The site considered here, on an SseB protein N-terminal domain-containing protein from Streptomyces, posed a problem of mixed chemistry. Much of it consisted of loops in which valines and prolines lay near acidic and basic residues, so a binder had to cover nonpolar surface while accommodating charges of both signs. All structures and changes in binding described here were predicted by computation, and none was confirmed by measurement.

The target sequence, possibly a single domain of the protein, was: MEQSGSVLAERIAERRRGVGDPRALVGEMRRSVLLVPVSGGGLWSVRSGGVRWVCGFTDEEALARFAELRTGRDRPMEYAALLGARIVDEVVPSLDEPGGLAVDVATEDGSMFFPPVVGIVPDSAAVDAGVPRGGDARGR

The starting binder was a 115-residue nanobody: QVQLVESGGGLVQAGGSLRLSCAASGFTLDFSPTYWYRQAPGKEREWVAAINEITGRIEYADSVKGRFTISRDNAKNTVYLQMNSLKPEDTAVYYCYVISRGRYWGQGTQVTVSA

Predicted complex (target, then binder):
Amino acid sequence: MEQSGSVLAERIAERRRGVGDPRALVGEMRRSVLLVPVSGGGLWSVRSGGVRWVCGFTDEEALARFAELRTGRDRPMEYAALLGARIVDEVVPSLDEPGGLAVDVATEDGSMFFPPVVGIVPDSAAVDAGVPRGGDARGR
Amino acid sequence: QVQLVESGGGLVQAGGSLRLSCAASGFTLDFSPTYWYRQAPGKEREWVAAINEITGRIEYADSVKGRFTISRDNAKNTVYLQMNSLKPEDTAVYYCYVISRGRYWGQGTQVTVSA
Repeated sequence: MEQSGSVLAERIAERRRGVGDPRALVGEMRRSVLLVPVSGGGLWSVRSGGVRWVCGFTDEEALARFAELRTGRDRPMEYAALLGARIVDEVVPSLDEPGGLAVDVATEDGSMFFPPVVGIVPDSAAVDAGVPRGGDARGR
Repeated sequence: QVQLVESGGGLVQAGGSLRLSCAASGFTLDFSPTYWYRQAPGKEREWVAAINEITGRIEYADSVKGRFTISRDNAKNTVYLQMNSLKPEDTAVYYCYVISRGRYWGQGTQVTVSA
């Protein structure tokens, strides 16, 4: 079956409607190639809600929507193409603060946030890795 | 506007039950892990329960295991904490906590268990 646009974008749309398996969505993200904006010195990211978000885009149209909203210019953004797995397993843990992956953020009904939690990022980078262990409570 | 609203707290006699709700608005819970914490007067906030649909794990603090059940209704964008066999030591303000597009705390709901 041929999919219109990105398979990941389709799975995101399904999850936003409350259907589909969240594990399958994370798996699809991991095997998807995402376009990550580049600005001087590295991959573009933004801090929001106590998390450093690496922004990835499912296609050039999604990236263009983001670029236009951010800059007001009709110019292509420079980007790197990275597997989602590389972003969450390697890029996110290299940040000096809790980090996650935000996909298609300028696409209002098609965006998805993959937060720094167990099951999405390595345990060493997850903000909740200590919670299930031993039953101890942490209010942080 | 991103918001978490707890409800369902109140006064109950020991041995009784309460169901707490945490309704999310301004974002969809989706696969975001959700936690319940509680804080008794003069004590540190402590973890109570967690549900993580990505890993399939549902976990509880030892002090509530067997008495409390966390669940989710994704259609209602709501997380629940069913509290059975309540004890006076369960008296606390209960908070939901979600890690989604940010790290969000609810404002809390008071649970008071009388002897």

Residues were numbered sequentially along each chain, without an antibody numbering scheme. Each mutant was made from the best design so far and compared with it.

The first edit, Y35→R, replaced a CDR1 tyrosine that packed against target D128 and formed a hydrogen bond with it. Predicted affinity for the target worsened, and the edit was discarded. The arginine only grazed target V127, D128 and P132, although binder D30, F31 and E53 gained contacts elsewhere. An opposite charge was apparently no substitute for the fit of the phenol against the aspartate.

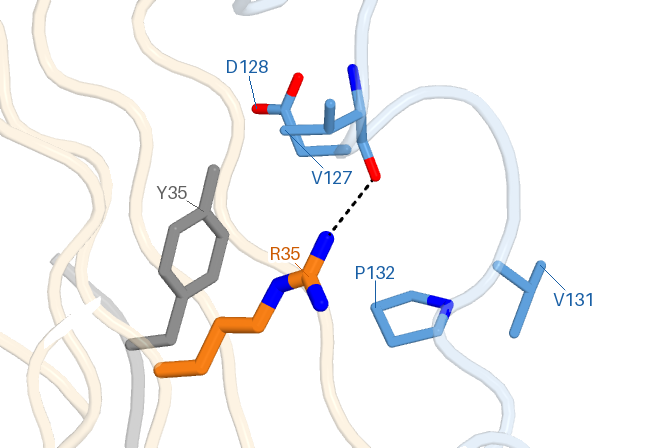
Y35→R near target V127, D128, V131 and P132, with the old side chain in gray, the new one in orange and target residues in blue. Only one of the repeated predictions is pictured each time, with dashes for its possible hydrogen bonds; the text goes by what most predictions agree on, which may be fewer bonds.

In CDR2, R57→G removed a side chain that made only glancing contact with target V118. Modelled binding deteriorated, and the arginine was retained. The mutant could not be placed on the target with confidence. So light a contact did not explain the loss, though glycine may have loosened the loop.

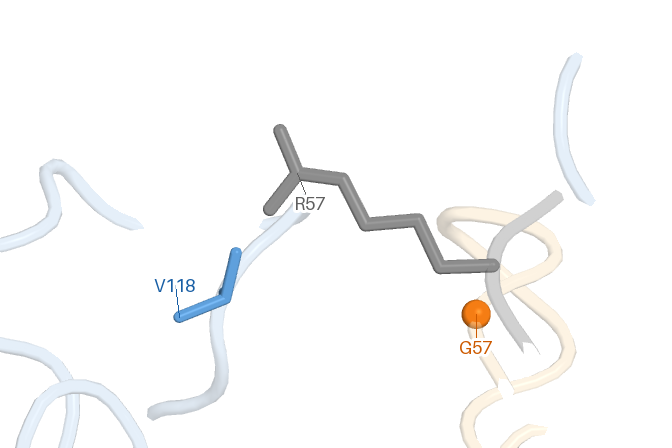
R57→G beside target V118.

The next mutant combined D30→R in CDR1 with R101→I in CDR3. The aspartate had lain at the edge of target R15 and M112, and the arginine had packed on target F113. With both edits, predicted binding came out about equal to that of the starting design, which stayed in place. R30 formed a hydrogen bond to the backbone of target R15, while I101 kept the F113 contact and made backbone hydrogen bonds to target S48 and W53. The pose also shifted, moving binder F31 from target P22, L25 and F114 toward R15 and R16. Gains and losses may have cancelled.

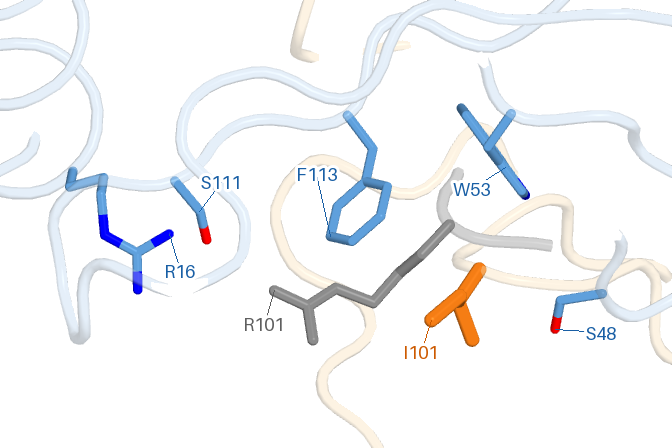
R101→I with target R16, S48, W53, S111 and F113.

G56→K and I99→V were then made together. The CDR2 glycine had scarcely reached target R23, whereas the CDR3 isoleucine packed on target V117 and V127. The computed result was a gain in binding, and this mutant became the best design so far. V99 preserved both contacts with a smaller side chain, and K56 lightly touched target D21 and R23. A lysine near the aspartate could have been favorable, but the contacts changed little and neither edit could be credited alone.

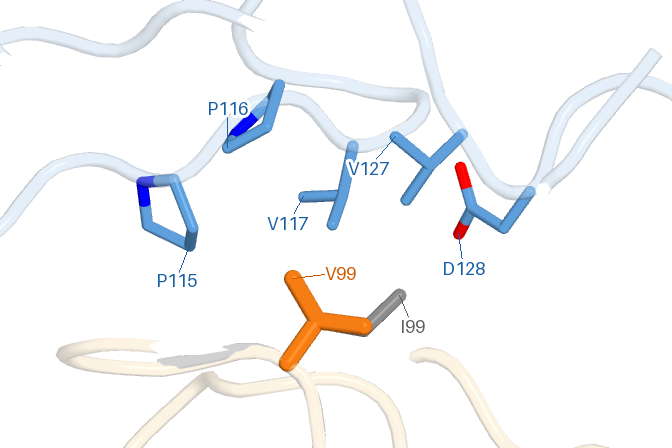
I99→V with target P115, P116, V117, V127 and D128.

Another mutant paired T55→L, at a CDR2 threonine resting on target V118, with R101→I, at the arginine against target F113. After these edits the predicted affinity was essentially the same, and neither was adopted. L55 covered target G119 as well as V118, and I101 stayed on F113, but binder F31 lost target F114 and I120. Added packing in one place may have been offset in another.

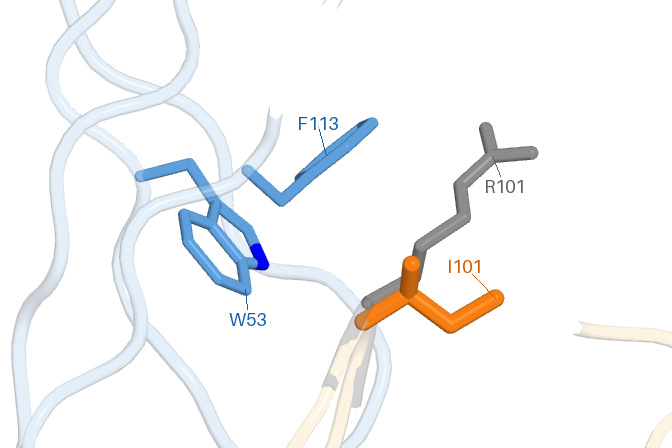
R101→I with target W53 and F113.

Y35→R was next combined with N52→F, replacing both the tyrosine bonded to target D128 and a CDR2 asparagine that formed a hydrogen bond to the backbone of target V118. The mutant was expected to bind far worse and was set aside. No reliable pose emerged. Phenylalanine could not reproduce the asparagine's hydrogen bond, which plausibly compounded the loss seen with Y35→R alone, although N52→F was not tested separately.

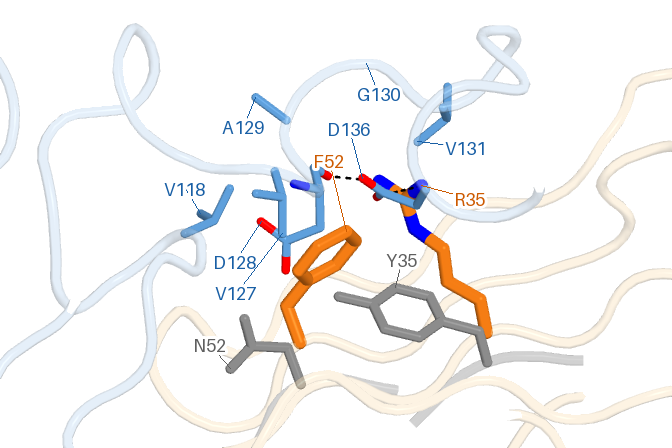
Y35→R and N52→F with target V118, V127, D128, A129, G130, V131 and D136.

Y35→N put a small neutral amide in place of the ring that packed and bonded against target D128. Predicted affinity worsened, so the tyrosine stayed. N35 held no stable contact with the target, and binder W47 lost target V131, although binder V99 gained target P116. Asparagine could donate a hydrogen bond but was probably too short to deliver it.

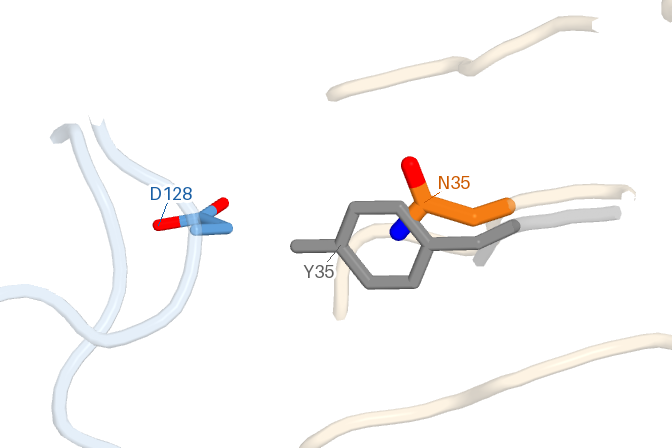
Y35→N beside target D128.

The edit R103→I concerned a CDR3 arginine that packed on target V127 and shared a backbone-to-backbone hydrogen bond with target G49. Modelled binding improved over the best design so far, and the edit was carried forward. I103 retained the backbone bond and packed on target V51 and P98, while binder V99 gained target P116. A branched hydrocarbon presumably suited this nonpolar patch better than a long, charged side chain.

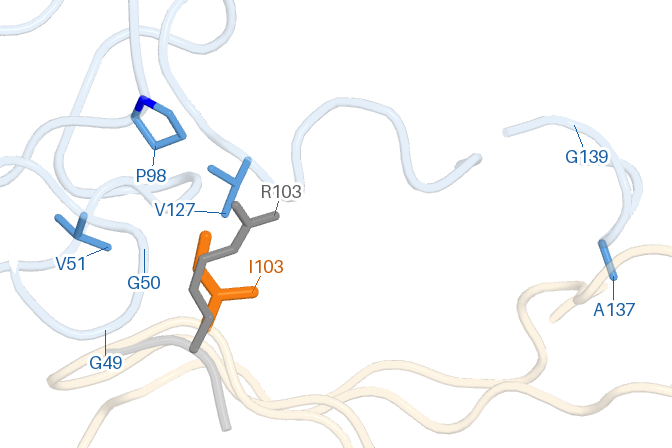
R103→I with target G49, G50, V51, P98, V127, A137 and G139.

R101→I was then made alone, again replacing the arginine that lay on target F113. With this edit, predicted binding came out stronger, and it joined G56→K, I99→V and R103→I in the best design so far. I101 packed on the same phenylalanine, so no new contact accounted for the gain. Isoleucine may have covered the ring without the cost of partly burying a charge. The two earlier mutants carrying it had shown no net change, perhaps because their second edits or different backgrounds masked the benefit.

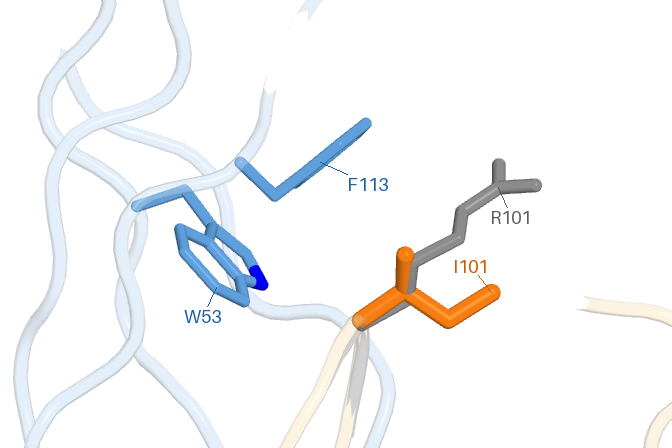
R101→I beside target W53 and F113.

D30→R was also examined alone, at a stage when the aspartate packed on target R15 and formed a salt bridge with it. The computed result was a large loss of binding, and the edit was rejected. R30 packed on target G18 and bonded to its backbone, but it also brought a positive charge close to R15. Repulsion had probably replaced attraction. The earlier double mutant may have tolerated this edit because its parent had no such salt bridge to lose and its pose shifted.

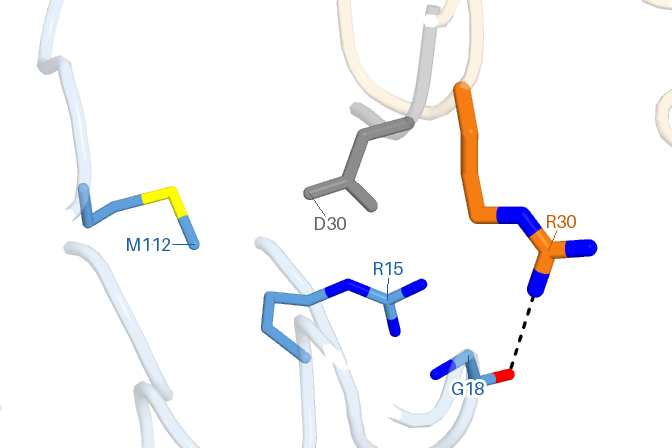
D30→R with target R15, G18 and M112.

In CDR3, S100→P replaced a serine that only brushed target W53 and P115. After this edit the predicted affinity was much lower, and the serine was kept. The mutant had no dependable pose. Proline restricts the backbone and lacks an amide hydrogen, so it may have distorted the loop carrying binder V99, I101 and I103.

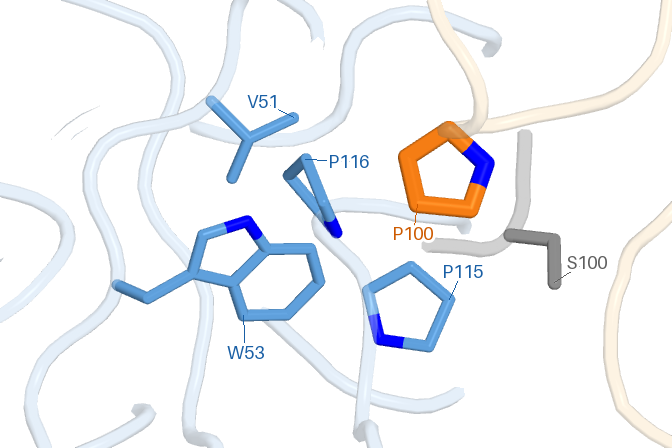
S100→P, laid onto the earlier design's pose, with target V51, W53, P115 and P116.

Y35→D introduced an acid where the tyrosine bonded to target D128 and now packed on both D128 and V131. This mutant was expected to bind far worse and was not pursued. D35 made no lasting target contact, and binder K56 lost its packing on target R23. Aspartate lacked the ring's reach and would also have been repelled by D128. Together, the arginine, asparagine and aspartate variants suggested that shape mattered here as well as polarity.

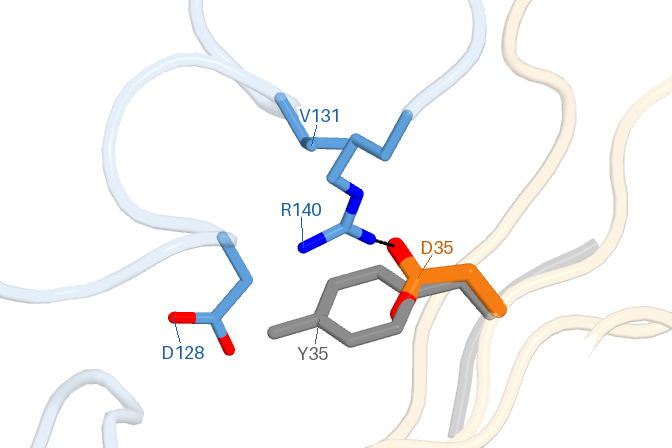
Y35→D with target D128, V131 and R140.

G102→R added a long side chain to a CDR3 glycine in marginal contact with target G49, V51 and W53. Predicted affinity worsened sharply, and the glycine remained. R102 packed on G49, but binder I103 lost target P98 and binder D30 lost its packing on target R15. The loop may have needed the small size or backbone freedom of glycine to seat properly.

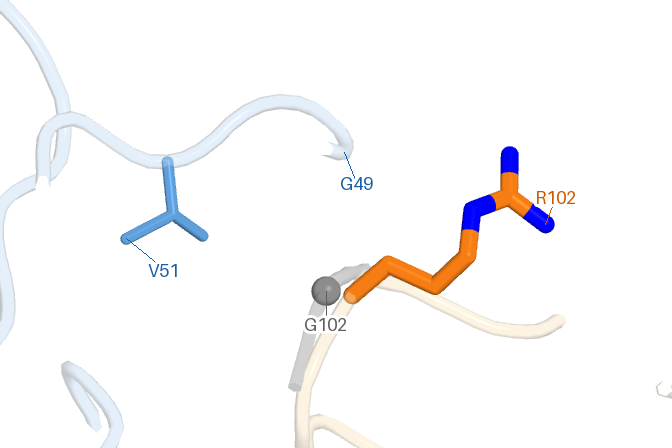
G102→R with target G49 and V51.

D30→Y and I54→A together altered the aspartate paired with target R15 and a CDR2 isoleucine that packed on target G119 and I120 and made a backbone hydrogen bond to target R23. Modelled binding deteriorated greatly, and both edits were dropped. Y30 made hydrogen bonds to target R15 and R16 and packed on R16 and M112, while A54 kept only I120. Binder F31 gained packing, and binder E53 formed a salt bridge with R15. These additions apparently did not repay the loss of the original salt bridge and the CDR2 contacts, though the cost could not be divided between the edits.

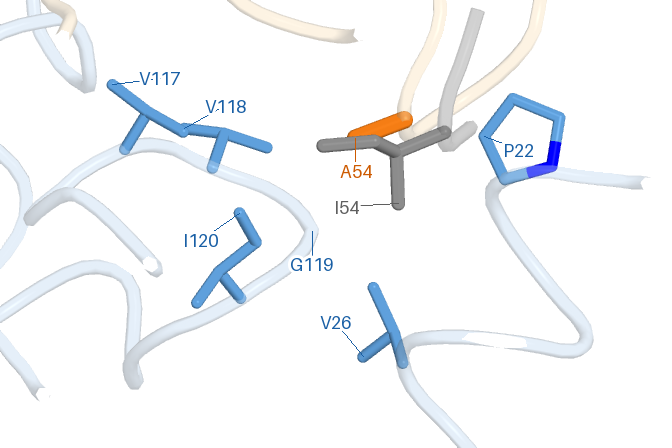
I54→A with target P22, V26, V117, V118, G119 and I120.

K56→D reversed the charge of a lysine that by this stage formed a salt bridge with target D21 and packed on target R23. With this edit, predicted binding came out much weaker, so the lysine was retained. D56 hardly touched R23, and binder D30 lost its packing on target R15. Although an acid might have been expected to suit R23, the result suggested that pairing with D21 mattered more.

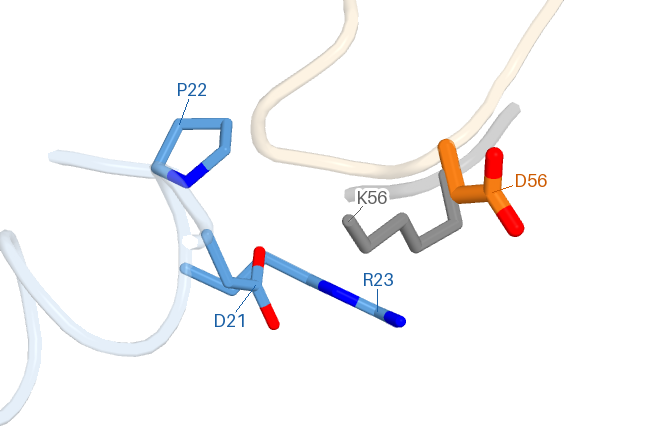
K56→D with target D21, P22 and R23.

E59→R replaced a CDR2 glutamate that packed on target R133. The computed outcome was a large loss relative to the best design so far, and the edit was not taken up. R59 still packed on R133, but binder F31 lost target L25 and binder K56 lost its packing on target R23. Setting one arginine against another was probably unfavorable and may have disturbed the wider interface.

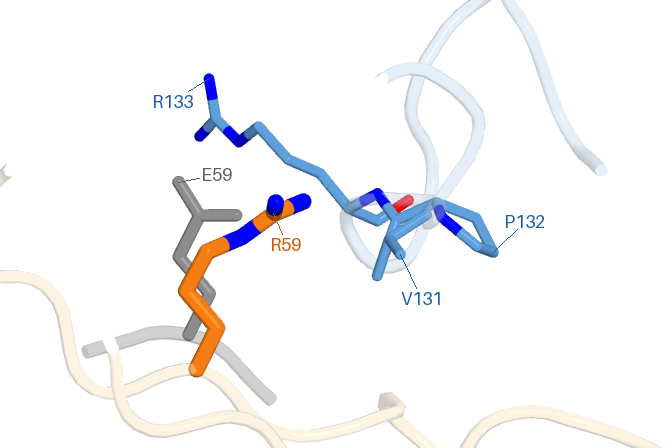
E59→R with target V131, P132 and R133.

I103→D placed a carboxylate where the isoleucine packed on target V51 and P98 and bonded through its backbone to target G49. After this edit the predicted affinity was far lower, and the isoleucine was kept. No trustworthy pose was obtained. Since isoleucine had also outperformed arginine here, the patch appeared to disfavor charge of either sign.

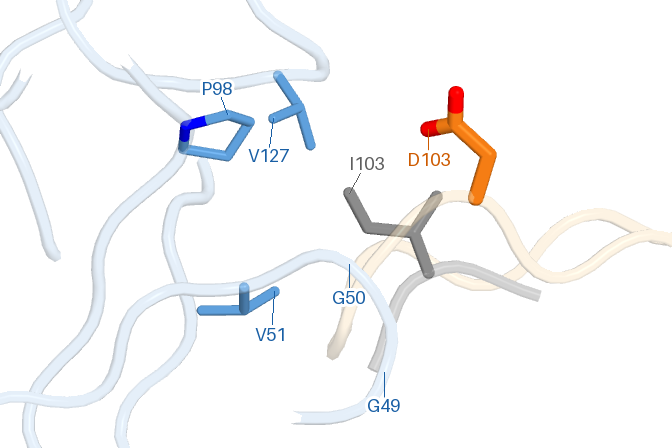
I103→D, laid onto the earlier design's pose, with target G49, G50, V51, P98 and V127.

The best design overall carried G56→K, I99→V, R101→I and R103→I. It was predicted to bind far better than the starting nanobody, and its interface was modelled with confidence.

Its sequence was: QVQLVESGGGLVQAGGSLRLSCAASGFTLDFSPTYWYRQAPGKEREWVAAINEITKRIEYADSVKGRFTISRDNAKNTVYLQMNSLKPEDTAVYYCYVVSIGIYWGQGTQVTVSA

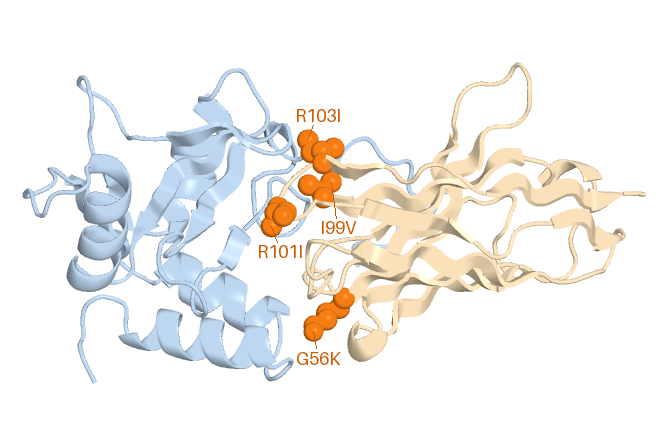
The final complex, with the target in pale blue, the binder in pale orange and side chains that differ from the start as orange spheres.

Taken together, the predictions favored a CDR3 with branched nonpolar side chains: V99 on target P116, V117 and V127, I101 on target F113, and I103 on target V51 and P98, with its backbone bonded to target G49. The intervening binder residues S100 and G102 were best left small and unconstrained. In CDR1, tyrosine at position 35 was preferred against target D128 and V131 over every replacement tried. Binder F31 and W47 supplied further aromatic packing but were never varied, while the hydrogen bond from binder N52 to target V118 and the packing of binder I54 were tested only in double mutants.

Around these contacts, the predictions favored complementary charges, with binder D30 facing target R15, binder K56 facing target D21 and binder E59 beside target R133. They disfavored reversing any of these charges in the mature interface, placing a charge at binder position 103, introducing proline at 100 or arginine at 102, and reducing binder R57 to glycine.